# Antibody changes against a Treponema DUF7683 domain-containing protein

Target sequence: MLERSITIFDNKTELLIKEIVITPNFSLLKKKYKEELNTDPLLYYEYEIKKDDVEFYKKLIDIDFEFDKYSYFLSCSEVK

Starting antibody Fv, numbered sequentially along each chain: VH: EVKLLESGPGLVAPSESLSITCTISGFSRRNLGVSWIRQPPGKGLEWLGVIASIRLIIFNSLFKSRLSITRDNSKSQVFLEMDSLQTDDTAMYYCAKLQDPGGKTYWGQGTSVTVSS VL: EIVMTQSPKFMSTSIGDRVNITCKATQNVEKYVTWYQQKPGQSPQALIFLASKRYTGVPARFTGSGSGTDFTLTINNVKSEDLADYFCLQYLDSEHTFGSGTKLEIK

Predicted structure:
């Protein structure tokens, strides 16, 4: 089973700090990542969340982005 | 500029294990999604698997009992391990980034592995 | 599990000719097919993705077509530098599969 999440890394240490599970409608993800679908049709790869992406992700979860401290990625995981 | 470089043992005895390191430069350390492909001498390409994210690794089902793929983001490295090698595992082994939103694919030059006694 | 059957296995052609190489998938892969070129002694290089879109720097004489289960790479006006092996790859499924390959020789 596949699960999507936001993974959060500390910019200084580069370690994974937190992983927040999200349940987005895949149609919404496909619309957002339309160009990436050309080479990654299942959106399995990691995609960095930047300032331009904040409005999209705030509709999905309640999070305050702190880009000076952390890096954020859309990630896909296998769930047992 | 993106570069991938494979480093492997060259010669492996039958029944032993293979370990290959893919070193990546020119990408973020956290963007280490990497595919592994091999090519036996004079033959076609065989897709072995991909580490797509921290917790998403997909293997070719024919090889999955013998394969392990891991990564070390701090060193910008991805590792392929294969157990129980036989002579028909002799091949050129490649690492590659096949899903790049920049509209390119990136391949290492390959590392030759010969399985012989 | 998706098998890509490629034909012909071997083709000999002349400079200036038009060449067609085909791949047939055992299941519908929509348009998620990439074509690769591998020149002697080199790593593979991608030509076409999404069945018909050229990667940057690929000459216009390379074209891809098809969808579903039947795919074609066409090389128009073959040149001496096109001597290579050619492979398709389906990437719709999580487990990707290469076609068996076509060796193109120039007379």
């Amino acid at each position: 089973m596949l699960e999507r999440s936001i993974t959060i890394f500390d910019n200084k240490t580069e370690l994974l700090i937190k992983e927040i599970v999200i349940t987005p409608n895949f149609s919404l993800l496909k619309k957002k990542y339309k160009e990436e679908l050309n080479t990654d049709p299942l959106l399995y790869y990691e995609y960095e969340i930047k300032k331009d992406d904040v409005e999209f992700y705030k509709k999905l979860i309640d999070i305050d982005f702190e880009f000076d401290k952390y890096s954020y990625f859309l990630s896909c995981s296998e769930v047992k | 500029e993106v570069k991938l470089l494979e480093s492997g043992p060259g010669l492996v005895a039958p029944s032993e294990s293979l370990s290959i390191t893919c070193t990546i430069s020119g990408f973020s350390r956290r963007n280490l999604g990497v595919s592994w492909i091999r090519q036996p001498p004079g033959k076609g390409l065989e897709w072995l698997g991909v580490i797509a994210s921290i917790r998403l690794i997909i293997f070719n089902s024919l090889f999955k009992s013998r394969l392990s793929i891991t990564r070390d983001n701090s060193k910008s490295q991805v590792f392929l391990e294969m157990d129980s090698l036989q002579t028909d595992d002799t091949a050129m082994y490649y690492c590659a980034k096949l899903q790049d939103p920049g509209g390119k694919t990136y391949w290492g030059q390959g590392t030759s592995v010969t399985v012989s006694s | 599990e998706i098998v890509m059957t490629q034909s012909p296995k071997f083709m000999s052609t002349s400079i200036g000719d038009r060449v067609n190489i085909t791949c047939k998938a055992t299941q519908n892969v929509e348009k998620y097919v990439t074509w690769y070129q591998q020149k002697p002694g080199q790593s593979p290089q991608a030509l076409i993705f999404l069945a018909s879109k050229r990667y940057t720097g690929v000459p216009a004489r390379f074209t891809g077509s098809g969808s579903g289960t039947d795919f074609t790479l066409t090389i128009n006006n073959v040149k001496s530098e096109d001597l290579a092996d050619y492979f398709c790859l389906q990437y719709l499924d999580s487990e990707h599969t290469f076609g068996s390959g076509t060796k193109l020789e120039i007379k």

All structures and binding effects described here are computed, not measured.

## Round 1: heavy-chain P101K

Heavy-chain P101, in CDR-H3, rests against target E36. With lysine there, the design ranks about level with the parent, which is retained. K101 forms a salt bridge with E36, while heavy-chain I54 loses contact with target F9. The new charge pair may be too exposed to water to add much.

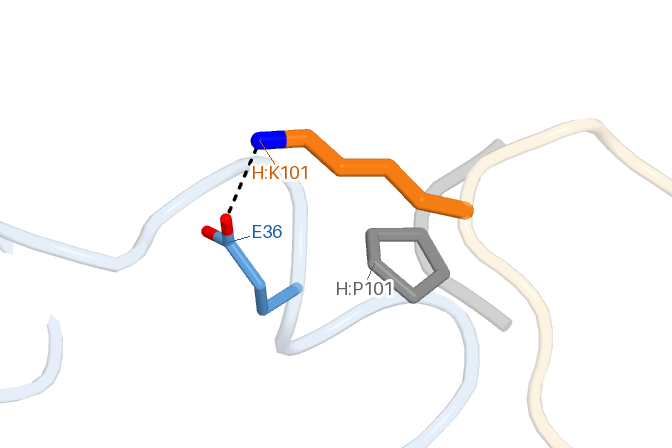
Heavy-chain P101K beside target E36, with the old side chain gray, the new one orange and the target blue. Only one of the repeated predictions is pictured each time, with dashes for its possible hydrogen bonds; a bond that most other predictions lack is treated as absent in the text.

## Round 2: heavy-chain L56V

In CDR-H2, heavy-chain L56 lies against target Y44 and C76. Shortening it to valine sends computed binding sharply down, so leucine stays. V56 keeps both partners and adds target S77, so the contacts do not explain the drop. Leucine's reach and shape may simply fit better.

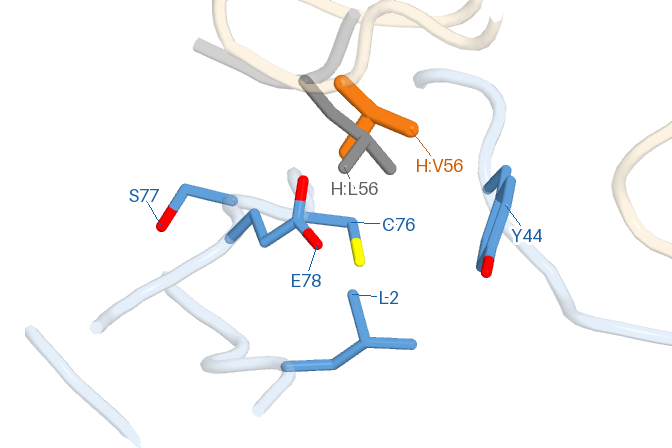
Heavy-chain L56V with target L2, Y44, C76, S77 and E78.

## Round 3: light-chain Y91K

Light-chain Y91, in CDR-L3, covers target N38, T39 and P41 and hydrogen-bonds to the N38 backbone. The lysine variant underperforms in silico and is dropped. K91 only grazes T39 and P41, and heavy-chain Q99 loses its hydrogen bond to target Y45. A flexible, charged chain probably cannot replace tyrosine's broad ring and well-placed hydroxyl.

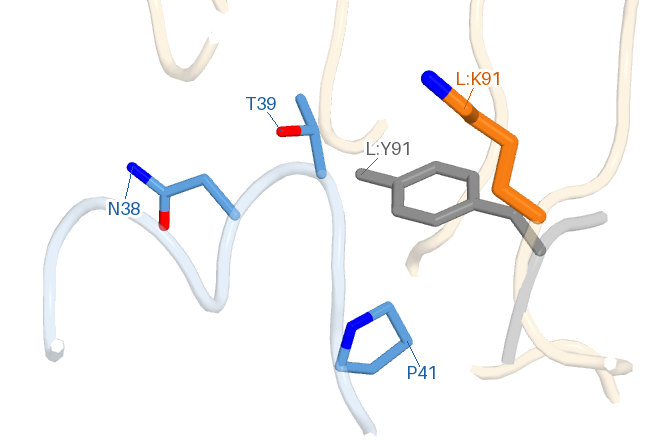
Light-chain Y91K with target N38, T39 and P41.

## Round 4: heavy-chain R30L/V34F/I54E and light-chain Y32I

Heavy-chain R30 contacts target F9 and F73 and hydrogen-bonds to S71. Heavy-chain I54 also meets F9, heavy-chain V34 has no regular partner, and light-chain Y32 leans on target P41.

The combination ranks far lower and is discarded. It yields no reliable model of the complex. Placing a carboxylate beside F9 could be costly, but no change can be singled out.

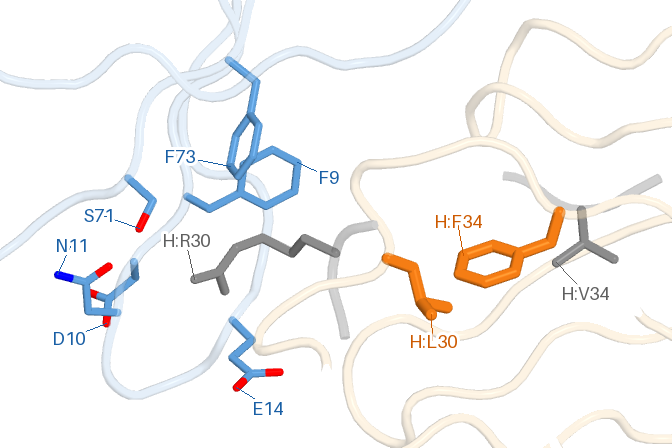
Heavy-chain R30L/V34F with target F9, E14, S71 and F73.

## Round 5: heavy-chain S53T/Q99N/G103N and light-chain D93S

Heavy-chain S53 touches target E46 and hydrogen-bonds to the C76 backbone. Heavy-chain Q99 contacts target T39, D40 and Y45, with a hydrogen bond to Y45. Heavy-chain G103 has no consistent contact, and light-chain D93 brushes target L42.

This design outperforms the parent in silico and replaces it. T53 keeps the hydrogen bond and adds packing against Y45 and C76, plausibly through its extra methyl group. N99 stays against Y45 and makes a backbone hydrogen bond with T39, while N103 and S93 remain peripheral. Target Y44 loses heavy-chain I58 but gains hydrogen bonds with light-chain S94 and H96, and heavy-chain L56 reaches target L2. The credit belongs to the set as a whole.

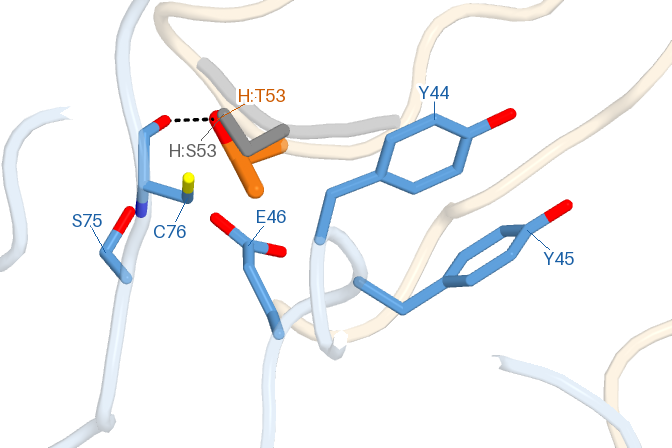
Heavy-chain S53T with target Y44, Y45, E46, S75 and C76.

## Round 6: heavy-chain V50L/L56A/D100N and light-chain Y91R

Heavy-chain V50 sits against target Y45, and heavy-chain L56 now spans target L2, Y44 and C76 through E78. Heavy-chain D100 skims target T39, while light-chain Y91 holds N38, T39 and P41.

The variant is predicted to bind much worse, leaving the parent in place. Its binding mode is uncertain. Shrinking L56 and putting a positive charge at 91 echo earlier losses, making them plausible but unproven causes.

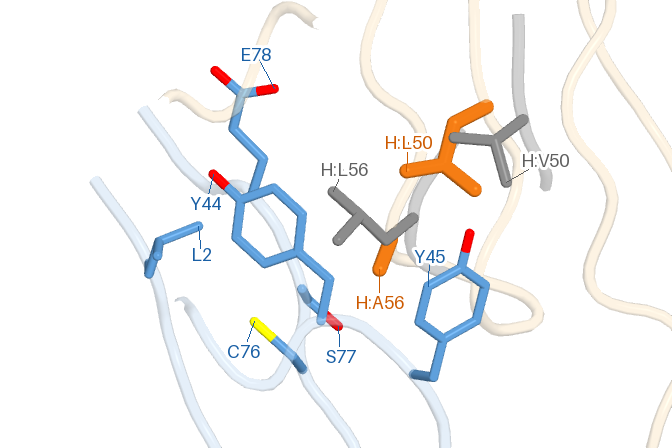
Heavy-chain V50L/L56A with target L2, Y44, Y45 and C76.

## Round 7: heavy-chain R29F

Heavy-chain R29, in CDR-H1, forms a salt bridge with target E14. Phenylalanine ranks worse and is not kept. F29 finds no stable partner, and the hydrogen bonds from heavy-chain R30 to target S71 and heavy-chain N99 to target T39 disappear. Losing the charge pair with no packing in return probably contributes.

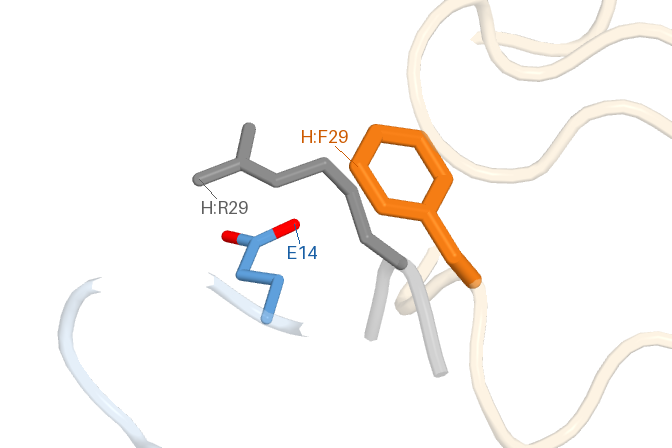
Heavy-chain R29F beside target E14.

## Round 8: heavy-chain R29K/G33L and light-chain F49V/Y55G

Heavy-chain R29 pairs with target E14, and heavy-chain G33 lies at the edge of target Y45. Light-chain F49, a framework residue, contacts target N38, and light-chain Y55 grazes T39.

Computed binding goes down steeply, and the parent stands. K29 scarcely reaches E14 despite its charge, and both shortened light-chain residues lose touch with the target. L33 meets Y45, but heavy-chain V50 and A52 no longer do, suggesting crowding. Any of these effects could contribute.

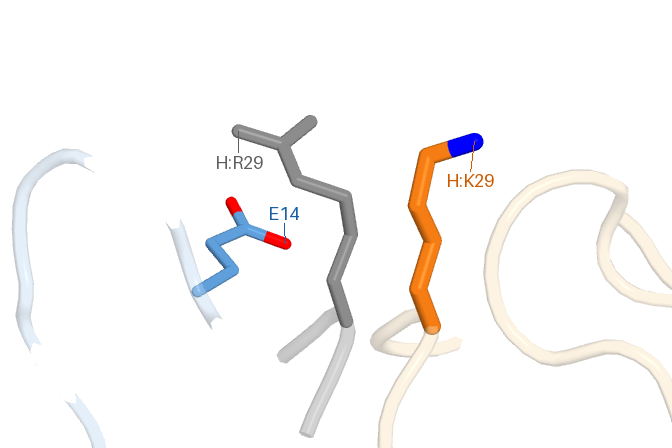
Heavy-chain R29K beside target E14.

## Round 9: heavy-chain T53H

Heavy-chain T53 nestles against target Y45, E46 and C76, hydrogen-bonding to the C76 backbone. Histidine ranks far below the parent, so threonine remains. H53 hydrogen-bonds to E46 and touches target S75, but gives up Y45 and C76. Nearby, heavy-chain R55 and L56 lose target S77 and L2, respectively. The ring seems too bulky for a site suited to a small hydroxyl-bearing residue.

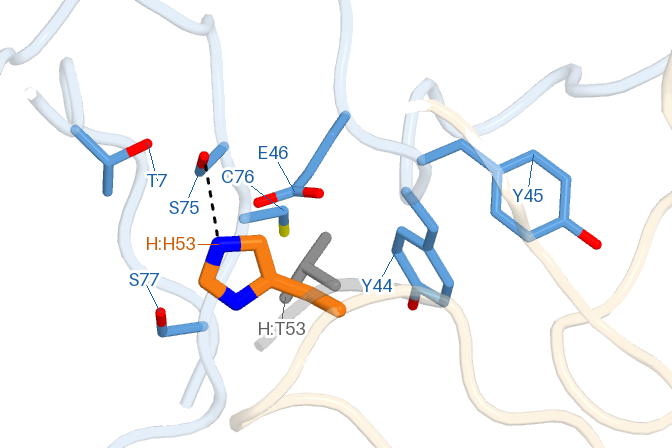
Heavy-chain T53H with target Y45, E46, S75, C76 and S77.

## Round 10: light-chain L50I

Light-chain L50, in CDR-L2, rests on target N38. The isoleucine variant ranks higher and becomes the parent. I50 touches the same residue, and heavy-chain R30 loses its hydrogen bond to target S71, so the contacts leave the gain unexplained. A subtly better fit against this helical residue is one possibility.

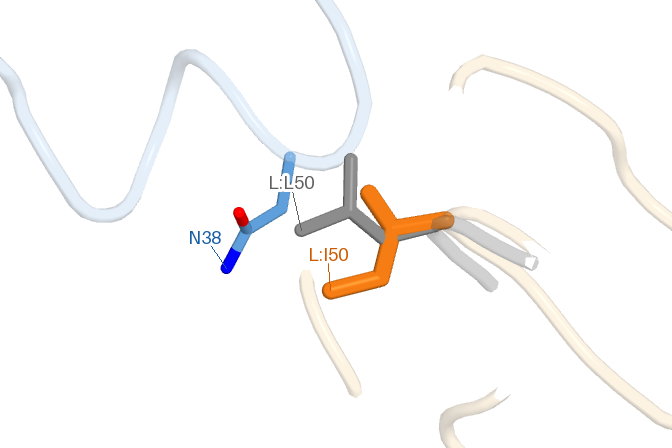
Light-chain L50I beside target N38.

## Round 11: heavy-chain N99H

Heavy-chain N99 contacts target Y45 and makes a backbone hydrogen bond with T39. With histidine, computed binding goes up, and the change is carried forward. H99 loses that bond but packs against both residues. Target E46 also gains a salt bridge with heavy-chain R30 and contact with heavy-chain L32. The flat imidazole ring probably fills the space beside T39 and Y45 better than the amide.

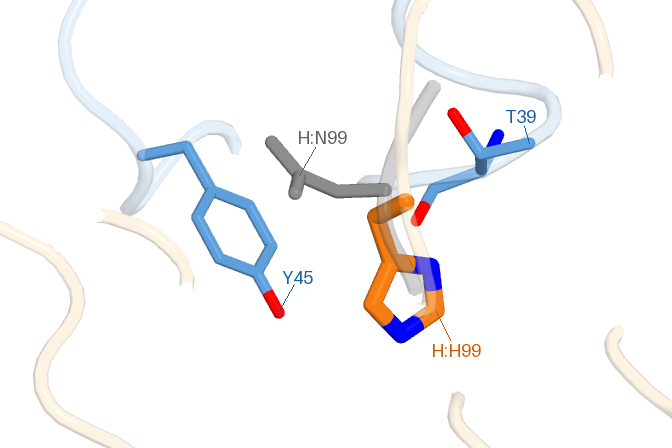
Heavy-chain N99H with target T39 and Y45.

## Round 12: heavy-chain G33T/T53V/R55H and light-chain I50V

Heavy-chain G33 borders target Y45, and heavy-chain T53 hydrogen-bonds to the target C76 backbone. Heavy-chain R55 touches target S77 and forms a salt bridge with E19. Light-chain I50 contacts target N38.

The design underperforms by a wide margin in silico and is set aside. V53, lacking a hydroxyl, retains only target E46, and H55 reduces the salt bridge to a hydrogen bond. T33 meets Y45 as heavy-chain A52 loses Y44 and Y45, while light-chain V50 still touches N38. Weakened CDR-H2 anchoring is a likely cause, though no change is isolated.

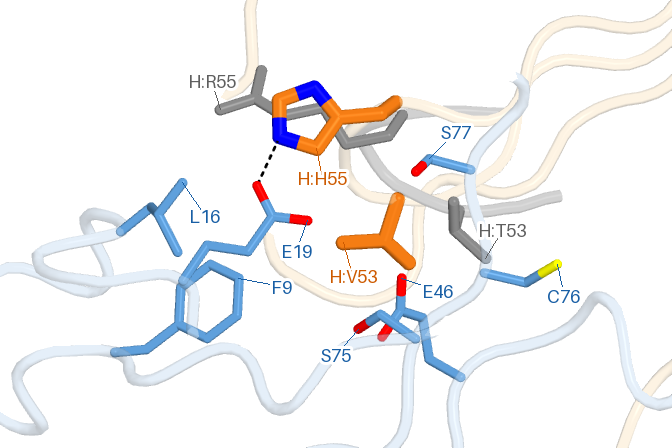
Heavy-chain T53V/R55H with target E19, E46, C76 and S77.

## Round 13: light-chain L92N

Light-chain L92 makes only glancing contact with target P41 and L42. Asparagine is predicted to bind worse, so leucine is retained. N92 is equally peripheral, but light-chain S94 and H96 lose their hydrogen bonds to target Y44, and heavy-chain R30 loses its salt bridge with target E46. Leucine may act indirectly by helping to position CDR-L3.

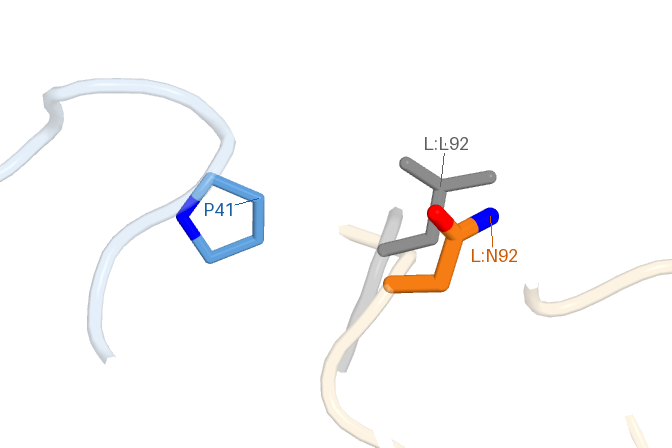
Light-chain L92N beside target P41.

## Round 14: heavy-chain I54L/R55P/L56Y and light-chain L92G

Heavy-chain I54 contacts target F9 and L16, heavy-chain R55 pairs with target E19, and heavy-chain L56 covers target L2, Y44 and C76 through E78. Light-chain L92 skirts target P41 and L42.

This variant ranks much worse and is not adopted. No dependable docking arrangement emerges. Proline removes the charge and restricts the backbone, and tyrosine adds bulk, so CDR-H2 may no longer fit, although individual effects are unknown.

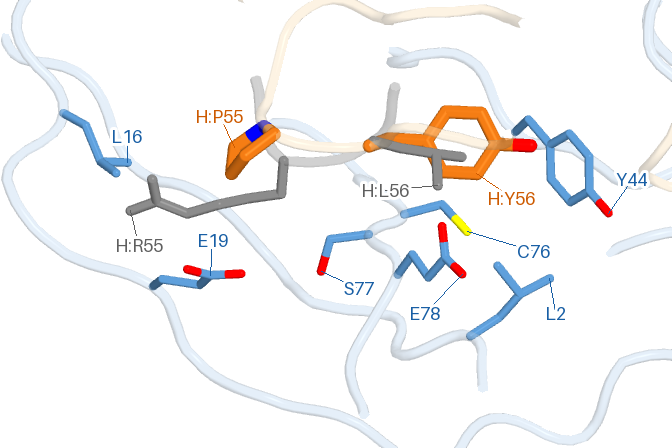
Heavy-chain R55P/L56Y with target L2, E19, Y44, C76 and S77.

## Round 15: heavy-chain T53V/R55T and light-chain Y91M/S94M

Each of these residues makes a polar link. Heavy-chain T53 and R55 engage the target C76 backbone and E19, respectively, while light-chain Y91 and S94 engage the target N38 backbone and Y44.

Computed binding falls far below that of the parent, which is kept. The antibody shifts on the target, and all four links vanish. V53 touches target E46 and F73, T55 hydrogen-bonds to E46, and M91 and M94 keep only packing against T39 and Y44. These contacts apparently cannot replace the directional bonds.

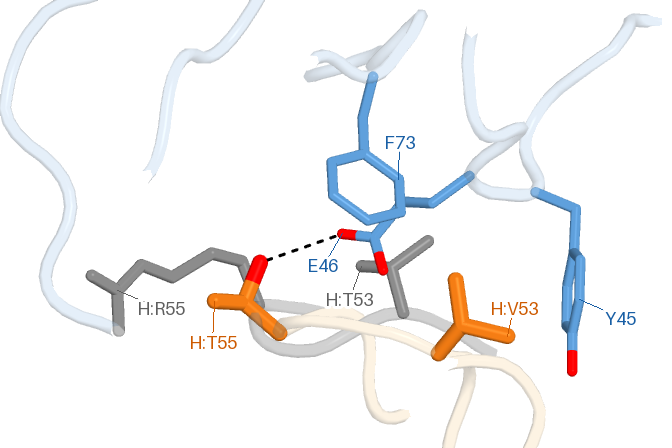
Heavy-chain T53V/R55T with target Y45, E46 and F73, the old binder superimposed on the new pose.

## The final design

The best design, from round 11, carries heavy-chain S53T/Q99H/G103N and light-chain L50I/D93S. It ranks far higher than the starting antibody, and its interface is modelled with confidence.

Final sequence: VH: EVKLLESGPGLVAPSESLSITCTISGFSRRNLGVSWIRQPPGKGLEWLGVIATIRLIIFNSLFKSRLSITRDNSKSQVFLEMDSLQTDDTAMYYCAKLHDPGNKTYWGQGTSVTVSS VL: EIVMTQSPKFMSTSIGDRVNITCKATQNVEKYVTWYQQKPGQSPQALIFIASKRYTGVPARFTGSGSGTDFTLTINNVKSEDLADYFCLQYLSSEHTFGSGTKLEIK

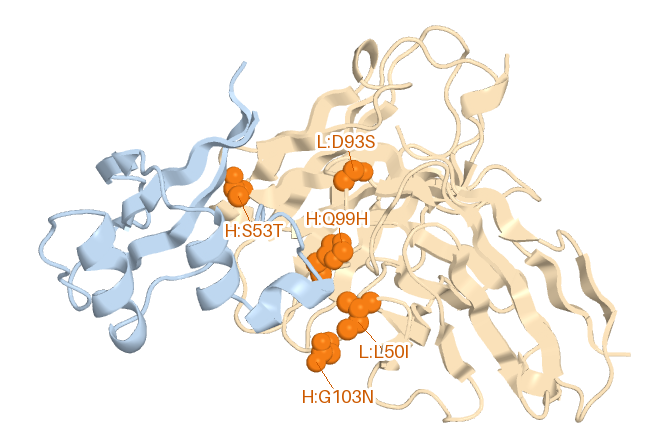
The final complex, with the target pale blue, the antibody pale orange and side chains that differ from the start as orange spheres.

## What this target wants from a binder

The predictions favor a closely fitted CDR-H2 against target Y44 through E46 and the C76 strand. That means small, hydroxyl-bearing threonine at heavy-chain 53 and leucine at 56. Between them, hydrophobic I54 covers target F9 and L16, and positive R55 pairs with E19, although neither was tested alone.

Around target N38, T39 and P41, the models favor tyrosine at light-chain 91, isoleucine at light-chain 50 and histidine at heavy-chain 99, which also reaches Y45. Light-chain S94 and H96 supply hydrogen bonds to target Y44, apparently helped by leucine at light-chain 92. In CDR-H1, heavy-chain R30 meets target F9, F73 and E46. Arginine also outranks phenylalanine at heavy-chain 29, though its E14 salt bridge is not among the final contacts.

The predictions argue against a bulky ring at heavy-chain 53, a shorter side chain at heavy-chain 56, lysine at light-chain 91 and, less certainly, anything large at heavy-chain 33. They favor preserving the hydrogen bonds to the target backbone at C76 and N38 and refining the packing around them, while an added salt bridge to target E36 brings no computed gain.